Designing an antibody Fv against diphthamide biosynthesis protein 3

Target, diphthamide biosynthesis protein 3: MENIIDYDVYFDEEFISFYEEVRLSKFHFDKEKQIYKYLCPCGDFFQISLEELEEGENVAKCPSCSLIVLVITE

Starting Fv, numbered sequentially along each chain: VH: EVKLEESGGGLVQAGGSMKLSCVASGFTFSLSFMNWVRQSPEKGLEWVAEISNKFDNYATHYAESVKGRFSISRDDSRSTVYLQMNNLRAEDTGIYYCTRMSEDDGGVESYWGQGTSVTVSS VL: DIVLTQSPASLAVSPGQRATISCRPSESVTSSGYDAMNWFQQKPGQPPKLLIYAASNLASGVPARFTGSGSGTDFSLNIHPMEEDDIAMYFCQQIKKYPKTFGGGTKLEIK

Backbone model:
């Protein structure tokens, strides 16, 4: 059973919110790196790997800013 | 259609202050990160400042050359980004652009206003 | 700050030939999966126009004779074949770290 840490951690995290909810079909797939990318307002990209998606991850993160998006699989 | 219109430039004495505005339309301004970039013949293009959106807690960033003297802010209800410039120096002379980068159906593009001219006399 | 050194500062190229412009960041602007380098073209009296994003991707409406390449601390913009319409200033910009810095620019002319 995985711990649900985001409610019990020292940070008191009430402010987790997604910048956008994005269908996976709007991401560009980099075949060589196996990474889905979607343009961030900061000019970098939200990224989520194919491996992360297959493991059940549904959050793409921008490496340059704190924005996150929810990935909608259909 | 995306439009960015800068205003507020002009002639100012060294040590003076000036506030620039950029009014935006044709996109959801409140979700965008907005940037100021300046240009002079001597220095070319120089990134000046950026302000993020609500989801990034309106984080601001500045070029080292302007840190402590310039302040970027935004008013989402008026779709406007501002640049307050204090203690102006001759090297601040140039054309000031507001700009954003985004993706639409046609691909990735950067959007720029026509710029507002700032001249700092000594 | 990441300093971007562009070379050459000025370049004259005959139509139909190849123009190559270099951009060298003072530290890597590459992370896994992403090269955080943009290229801009600017013609007199106009704002800059994005040509290349993420080192090698063409921006909207940019012709395929523009090619971006490189990674890490070594990037280049290639124009082949050179056309008279390509007379402009060219700037690189890194967006990996704040402050987001530009290179010093390269003036491209007809030889």
């Amino acid at each position: 059973m995985e711990n649900i840490i985001d409610y019990d951690v020292y940070f008191d995290e009430e402010f987790i919110s997604f910048y956008e909810e994005v269908r996976l079909s709007k991401f560009h797939f980099d075949k060589e790196k196996q990474i889905y990318k979607y343009l961030c307002p900061c000019g970098d990209f939200f990224q989520i790997s194919l491996e992360e998606l297959e493991e059940g991850e549904n959050v793409a993160k921008c490496p340059s800013c704190s924005l996150i998006v929810l990935v909608i699989t259909e | 259609e995306v439009k960015l219109e800068e205003s507020g430039g002009g002639l100012v004495q060294a040590g003076g202050s000036m506030k620039l505005s950029c009014v935006a339309s044709g996109f959801t301004f409140s979700l965008s990160f907005m940037n100021w970039v300046r240009q002079s013949p001597e220095k070319g293009l120089e990134w000046v400042a950026e302000i993020s959106n609500k989801f990034d807690n309106y984080a601001t960033h500045y070029a080292e050359s302007v840190k402590g003297r310039f302040s970027i802010s935004r008013d989402d209800s008026r779709s406007t980004v501002y640049l307050q410039m204090n203690n102006l120096r001759a090297e601040d002379t140039g054309i000031y652009y507001c700009t954003r980068m985004s993706e639409d159906d046609g691909g990735v593009e950067s959007y720029w206003g026509q710029g507002t001219s700032v001249t700092v006399s000594s | 700050d990441i300093v971007l050194t562009q070379s050459p500062a000025s370049l004259a190229v005959s139509p139909g030939q190849r123009a190559t412009i270099s951009c060298r960041p003072s530290e890597s602007v590459t992370s896994s999966g992403y090269d955080a380098m943009n290229w801009f073209q600017q013609k007199p009296g106009q704002p800059p126009k994005l040509l290349i994003y993420a080192a090698s991707n063409l921006a909207s409406g940019v012709p395929a004779r523009f090619t971006g390449s490189g990674s890490g601390t070594d990037f280049s913009l290639n124009i082949h074949p050179m056309e008279e319409d390509d007379i402009a200033m060219y700037f690189c910009q890194q967006i990996k770290k704040y402050p987001k810095t530009f290179g010093g620019g390269t003036k491209l002319e007809i030889k």

All structures and binding effects here are computed estimates, which only experiments could confirm.

1. Heavy-chain Phe55 to Val edits a CDR-H2 residue that rests against target Ser17, Phe18 and Tyr19. Predicted binding is reduced relative to the parent sequence, meaning the best design so far. The variant has no reliable pose, but valine, short and branched near the backbone, probably cannot reach this target loop.

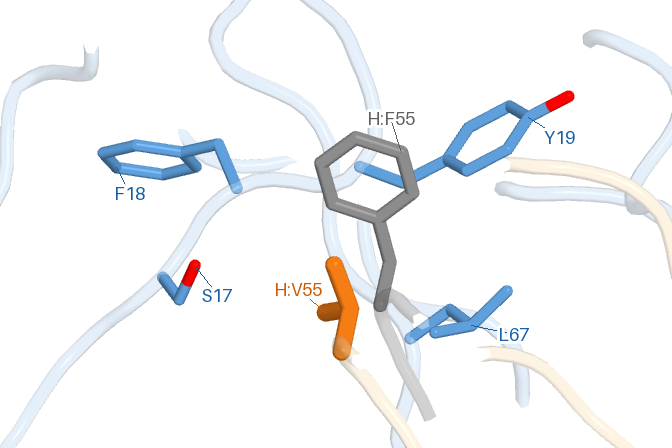
Heavy-chain Phe55 to Val beside target Ser17, Phe18, Tyr19 and Leu67, with the old side chain gray, the new one orange and target residues blue. Throughout, dashed lines are the polar contacts of just the one model drawn; the text counts only contacts that most of the models share.

2. Heavy-chain Phe33 to Met replaces a CDR-H1 ring that lies against target Pro41, Cys42, Cys65 and Leu67. The edit is disfavored by the calculation, and the binding mode becomes uncertain. Methionine is hydrophobic too, but a flexible chain may cover this patch less well than a flat ring.

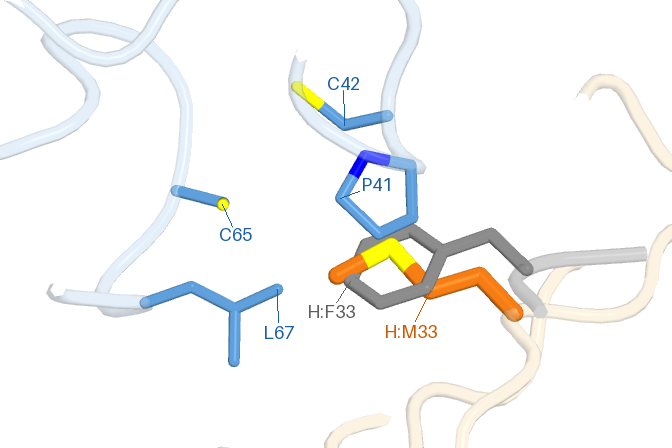
Heavy-chain Phe33 to Met with target Pro41, Cys42, Cys65 and Leu67.

3. This design combines heavy-chain Asp56 to Asn with heavy-chain Glu103 to Val. Asp56, in CDR-H2, hydrogen-bonds to the side chain and backbone of target Ser66 and touches Leu67. Glu103, in CDR-H3, hydrogen-bonds to target His28 and contacts Leu39. The pair underperforms in silico, with no dependable pose. Disrupted hydrogen bonding is a plausible cause, though the cost cannot be divided between the edits.

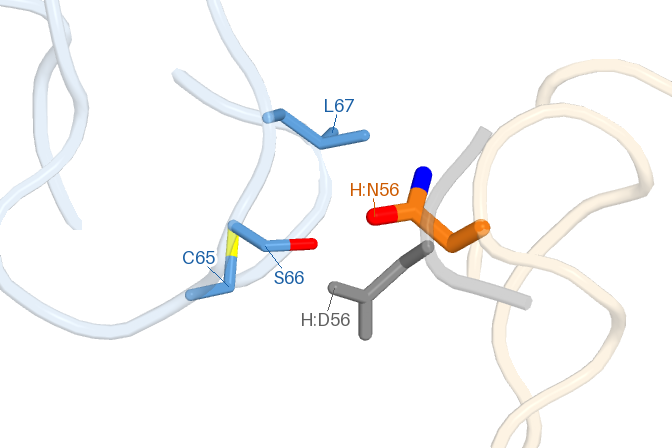
Heavy-chain Asp56 to Asn, laid onto the parent's pose, with target Cys65, Ser66 and Leu67.

4. Heavy-chain Asn53 to Asp, in CDR-H2, comes with light-chain Ser32 to Asp, in CDR-L1. Asn53 only grazes target Tyr19 and Leu67, and Ser32 just brushes target Gln47. Together the edits are predicted to be deleterious. No trustworthy pose emerges to explain this, although added negative charge may suit an acidic target poorly.

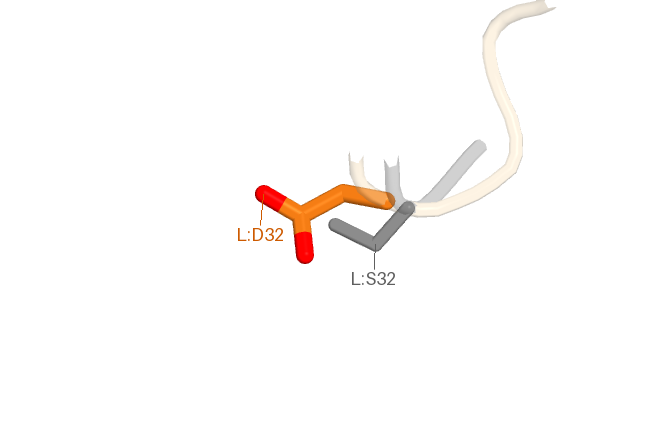
Light-chain Ser32 to Asp, laid onto the parent's pose, with no target residue close enough to draw.

5. Heavy-chain Gly107 to Glu is paired with light-chain Tyr34 to Thr. Gly107, in CDR-H3, has no lasting target contact, while Tyr34, in CDR-L1, hydrogen-bonds to the backbone of target Gly43 and leans on Asp44 and Phe45. Predicted binding is improved, and this design becomes the parent sequence. Thr34 stays against target Phe45 and hydrogen-bonds to Lys37 and Gln47, whereas Glu107 remains unengaged. Heavy-chain Met101 now touches target Leu39, and heavy-chain Glu103 bonds to that residue's backbone. The backbone hydrogen bond from light-chain Gly33 moves from target Lys37 to Lys33. A small hydroxyl side chain may fit the target's strands better, but neither edit is tested alone.

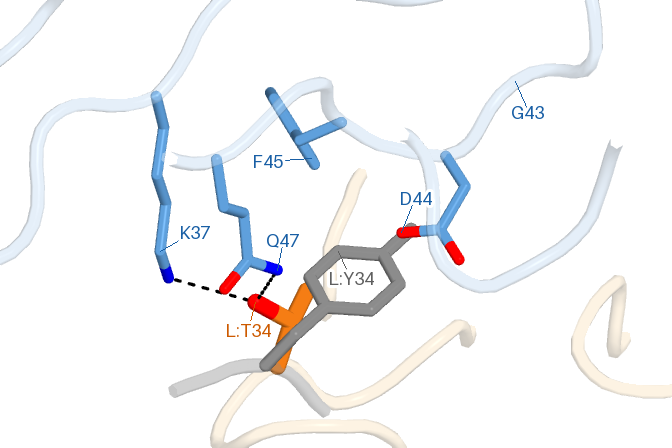
Light-chain Tyr34 to Thr with target Lys37, Gly43, Asp44, Phe45 and Gln47.

6. Heavy-chain Phe33 to Gly removes the side chain that covers target Pro41, Cys42, Cys65 and Leu67. The calculation strongly disfavors it and cannot place the antibody with confidence. Glycine presumably leaves a cavity where hydrophobic surface was buried.

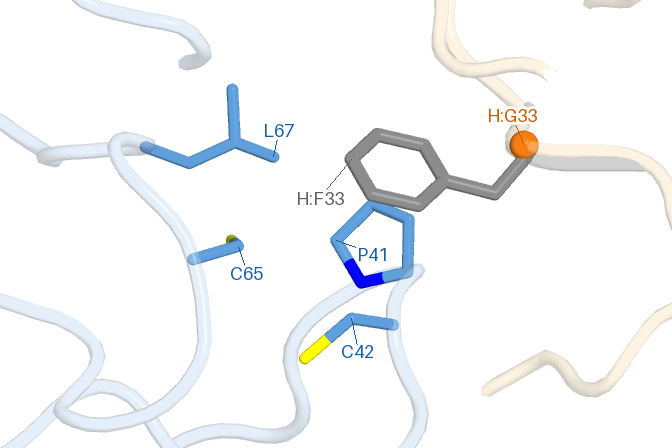
Heavy-chain Phe33 to Gly, laid onto the parent's pose, with target Pro41, Cys42, Cys65 and Leu67.

7. Light-chain Thr34 to Leu accompanies light-chain Lys100 to Trp. Thr34 hydrogen-bonds to target Lys37 and Gln47 and touches Phe45, and Lys100, in CDR-L3, hydrogen-bonds to the backbone of target Cys42. This design underperforms in silico, and its pose is unresolved. Leucine has no hydroxyl, and tryptophan puts a bulky ring in place of a flexible amine, so either could forfeit polar contacts.

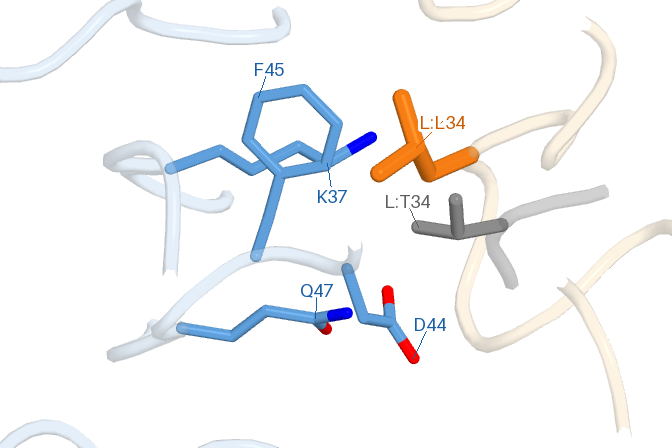
Light-chain Thr34 to Leu with target Lys37, Asp44, Phe45 and Gln47.

8. Heavy-chain Asp56 to Asn, now on its own, alters the group that hydrogen-bonds to the side chain and backbone of target Ser66. Predicted binding is reduced, and no convincing pose is found. A carboxylate accepts hydrogen bonds at both oxygens, so an amide may be a less complete partner for this serine.

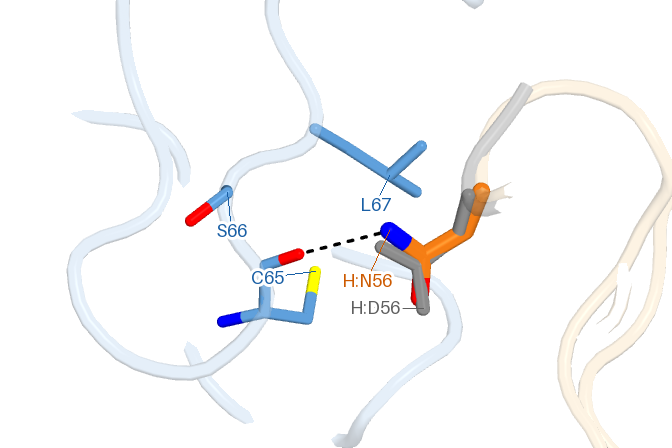
Heavy-chain Asp56 to Asn with target Cys65, Ser66 and Leu67.

9. Heavy-chain Phe55 to Leu returns to the ring lying on target Ser17, Phe18 and Tyr19. The edit is favored by the calculation and is carried forward. Leu55 keeps target Ser17 and Tyr19 and trades Phe18 for Leu67. In the heavy chain, Glu103 also meets target Tyr38 and Asp105 forms a salt bridge with target Lys26, while light-chain Gly33 loses its bond to target Lys33. Given the valine result, the site seems to need hydrophobic reach more than aromaticity.

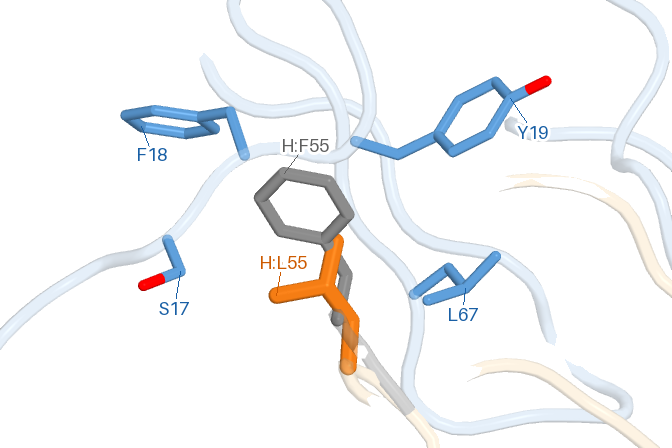
Heavy-chain Phe55 to Leu with target Ser17, Phe18, Tyr19 and Leu67.

10. Heavy-chain Phe33 to Ile puts a branched aliphatic residue where the ring meets target Pro41, Cys42, Cys65 and Leu67. It is predicted to be strongly deleterious, and the pose is unreliable. Hydrophobicity alone appears insufficient here, and shape probably matters.

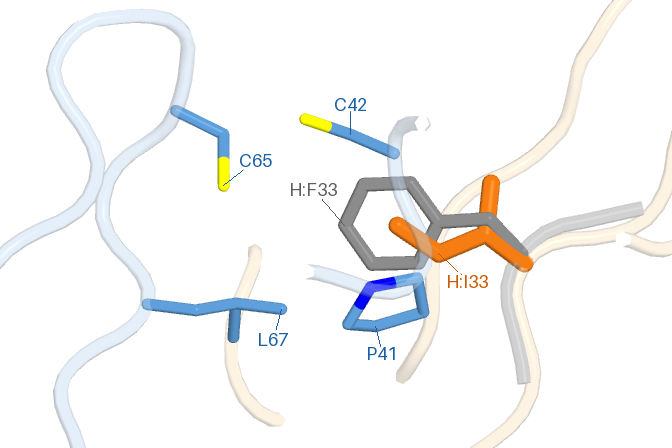
Heavy-chain Phe33 to Ile with target Pro41, Cys42, Cys65 and Leu67.

11. Light-chain Ala36 to Leu enlarges a CDR-L1 residue that makes no consistent target contact. The variant outperforms in silico and becomes the parent sequence. Leu36 reaches target Asp44 and Phe45, and light-chain Ser31 gains a hydrogen bond to target Asp44. The longer side chain likely fills space that alanine left empty beside the target's aromatic ring.

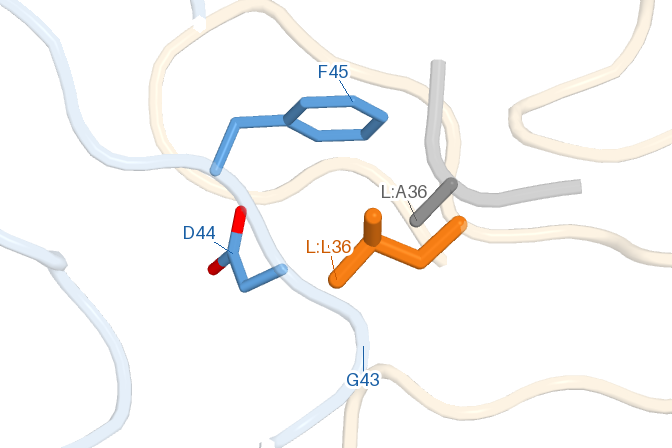
Light-chain Ala36 to Leu with target Gly43, Asp44 and Phe45.

12. Heavy-chain Phe33 to Val shortens the residue spanning target Pro41, Cys42, Cys65 and Leu67. Predicted binding is reduced. Val33 retains only target Pro41 and Cys42, and target Leu67 now touches heavy-chain Asp56 instead of Leu55. Valine seems too small to span the patch. The contacts do not explain why it costs less than isoleucine did, and the parents differ.

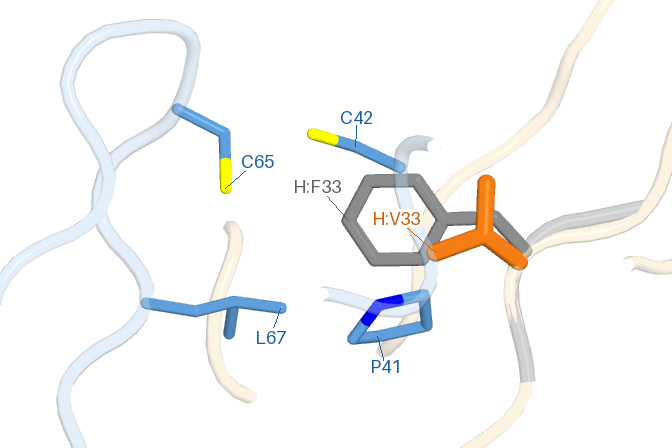
Heavy-chain Phe33 to Val with target Pro41, Cys42, Cys65 and Leu67.

13. Heavy-chain Leu31 to Lys is made with light-chain Ile95 to Leu. Leu31, in CDR-H1, rests on target Tyr19, and Ile95, in CDR-L3, on target Gly43. The pair is predicted to be beneficial, and both edits are kept. Lys31 still lies along Tyr19 and adds a hydrogen bond to its backbone, while Leu95 stays on Gly43. Heavy-chain Leu55 regains a lapsed contact with target Ser17, and heavy-chain Phe33 loses target Cys65. Lysine's long stem and polar tip may explain the gain, but the leucine could also contribute.

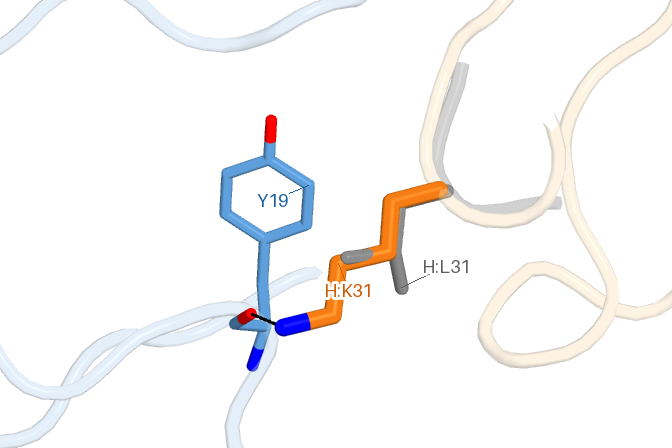
Heavy-chain Leu31 to Lys with target Tyr19.

14. Light-chain Leu36 to Tyr and light-chain Leu95 to Ser change the residues that cover target Asp44 and Phe45, and target Gly43, respectively. The calculation disfavors this design. Tyr36 touches and hydrogen-bonds to Asp44 but leaves Phe45, and Ser95 hardly reaches Gly43. Heavy-chain Glu103 gains a backbone hydrogen bond to target Tyr38. However, light-chain Ser31 loses its bond to target Asp44, heavy-chain Lys31 its bond to target Tyr19, and heavy-chain Leu55 its contact with target Ser17. The new polar contacts apparently do not repay these losses.

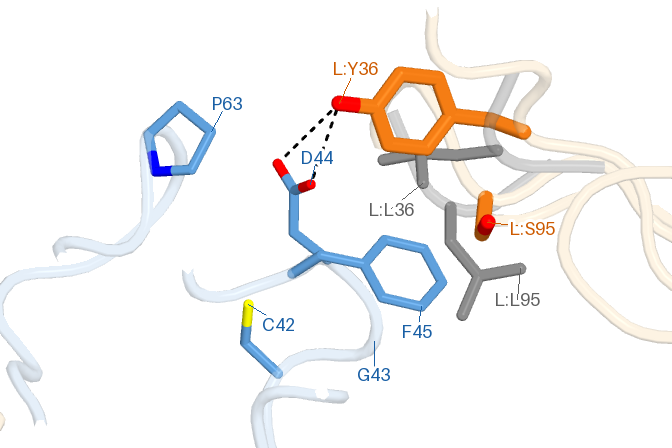
Light-chain Leu36 to Tyr and Leu95 to Ser with target Cys42, Gly43, Asp44, Phe45 and Pro63.

15. Heavy-chain Asp56 to Asn is combined with heavy-chain Ser102 to Ala. Asp56 bonds to the side chain and backbone of target Ser66, and Ser102, in CDR-H3, only skims target Leu39. Predicted binding is essentially unchanged, so the parent sequence stays. Asn56 keeps just the side-chain bond, Ala102 remains peripheral, and heavy-chain Glu103 gains a hydrogen bond to target His28. That bond, the alanine or the improved parent may offset the cost asparagine showed earlier.

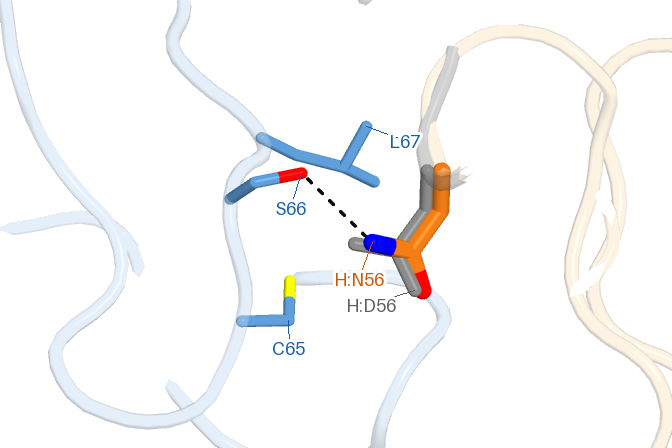
Heavy-chain Asp56 to Asn with target Cys65, Ser66 and Leu67.

16. Heavy-chain Glu103 to Gln removes the charge from a residue that contacts target Tyr38 and Leu39 and hydrogen-bonds to the Leu39 backbone. The edit is predicted to be neutral and is not kept. Gln103 preserves those contacts and adds a bond to the backbone of target Lys26. Length and hydrogen bonding therefore seem to matter more here than charge.

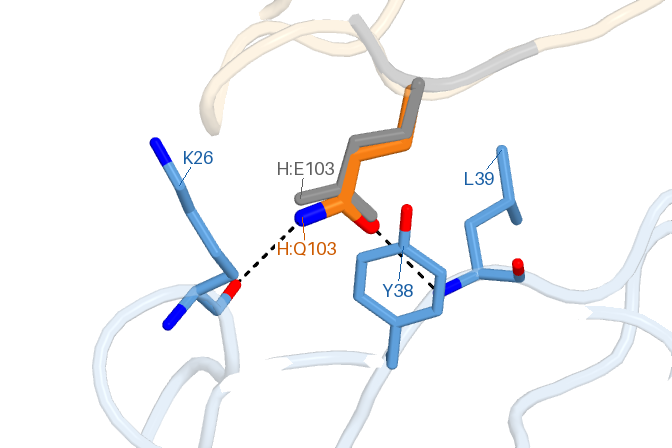
Heavy-chain Glu103 to Gln with target Lys26, Tyr38 and Leu39.

17. Light-chain Leu95 to Phe places a ring where leucine meets target Gly43. It underperforms in silico. Phe95 still touches Gly43 but finds no new partner, and heavy-chain Leu55 loses target Ser17. The extra bulk may shift the antibody slightly, though the local contacts give no clear explanation.

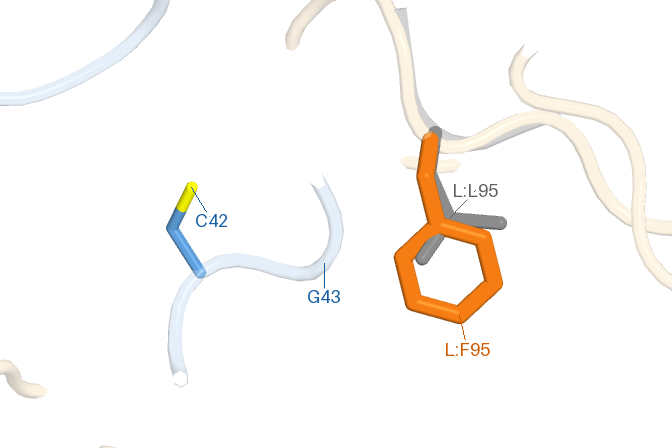
Light-chain Leu95 to Phe with target Cys42 and Gly43.

18. Heavy-chain Asp56 to Ser comes with heavy-chain Ser102 to Arg. Asp56 hydrogen-bonds to target Ser66, and Ser102 sits at the edge of target Leu39. Predicted binding is reduced. Arg102 hydrogen-bonds to target Tyr19 and forms a salt bridge with Glu20, and heavy-chain Glu103 bonds to target His28. Yet Ser56 only brushes target Ser66 and Leu67, and heavy-chain Lys31 loses its bond to the target Tyr19 backbone. Serine may be too short to hold Ser66, or arginine may compete with Lys31.

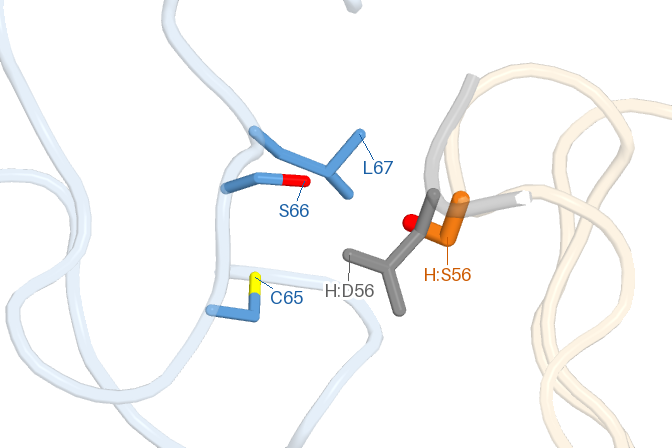
Heavy-chain Asp56 to Ser with target Cys65, Ser66 and Leu67.

The best design overall is design 13, which far outperforms the start in silico and has a confidently predicted interface. It carries heavy-chain Leu31 to Lys, Phe55 to Leu and Gly107 to Glu, with light-chain Tyr34 to Thr, Ala36 to Leu and Ile95 to Leu.

Final sequence: VH: EVKLEESGGGLVQAGGSMKLSCVASGFTFSKSFMNWVRQSPEKGLEWVAEISNKLDNYATHYAESVKGRFSISRDDSRSTVYLQMNNLRAEDTGIYYCTRMSEDDGEVESYWGQGTSVTVSS VL: DIVLTQSPASLAVSPGQRATISCRPSESVTSSGTDLMNWFQQKPGQPPKLLIYAASNLASGVPARFTGSGSGTDFSLNIHPMEEDDIAMYFCQQLKKYPKTFGGGTKLEIK

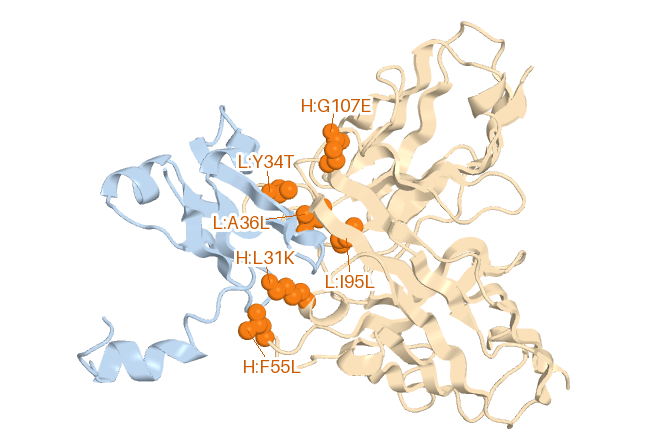
The whole final complex, with the target pale blue, the binder pale orange and side chains that differ from the start as orange spheres.

In the heavy chain, the predictions favor phenylalanine at 33, over target Pro41, Cys42 and Leu67. They favor leucine at 55, between target Ser17, Tyr19 and Leu67, and aspartate at 56, facing target Ser66. Lysine at 31 suits target Tyr19, although it was tested only in a pair. Position 103 accepts glutamate or glutamine against target Tyr38 and Leu39. Heavy-chain Met101 and Val108 also cover Leu39, and heavy-chain Asp105 pairs with target Lys26, but these positions were never varied.

In the light chain, the predictions favor close packing around target Phe45, with leucine at 36 joining Tyr53 and Ala54. The better designs also have a small polar threonine at 34 for target Lys37, a medium aliphatic residue at 95 over target Gly43, and Lys100 bonded to the target Cys42 backbone, though the evidence for 34 and 100 comes from paired edits.

The predictions argue against methionine, isoleucine, valine or glycine at heavy-chain 33, valine at heavy-chain 55 and phenylalanine at light-chain 95. They also discourage giving up packing or established hydrogen bonds for a new polar contact elsewhere.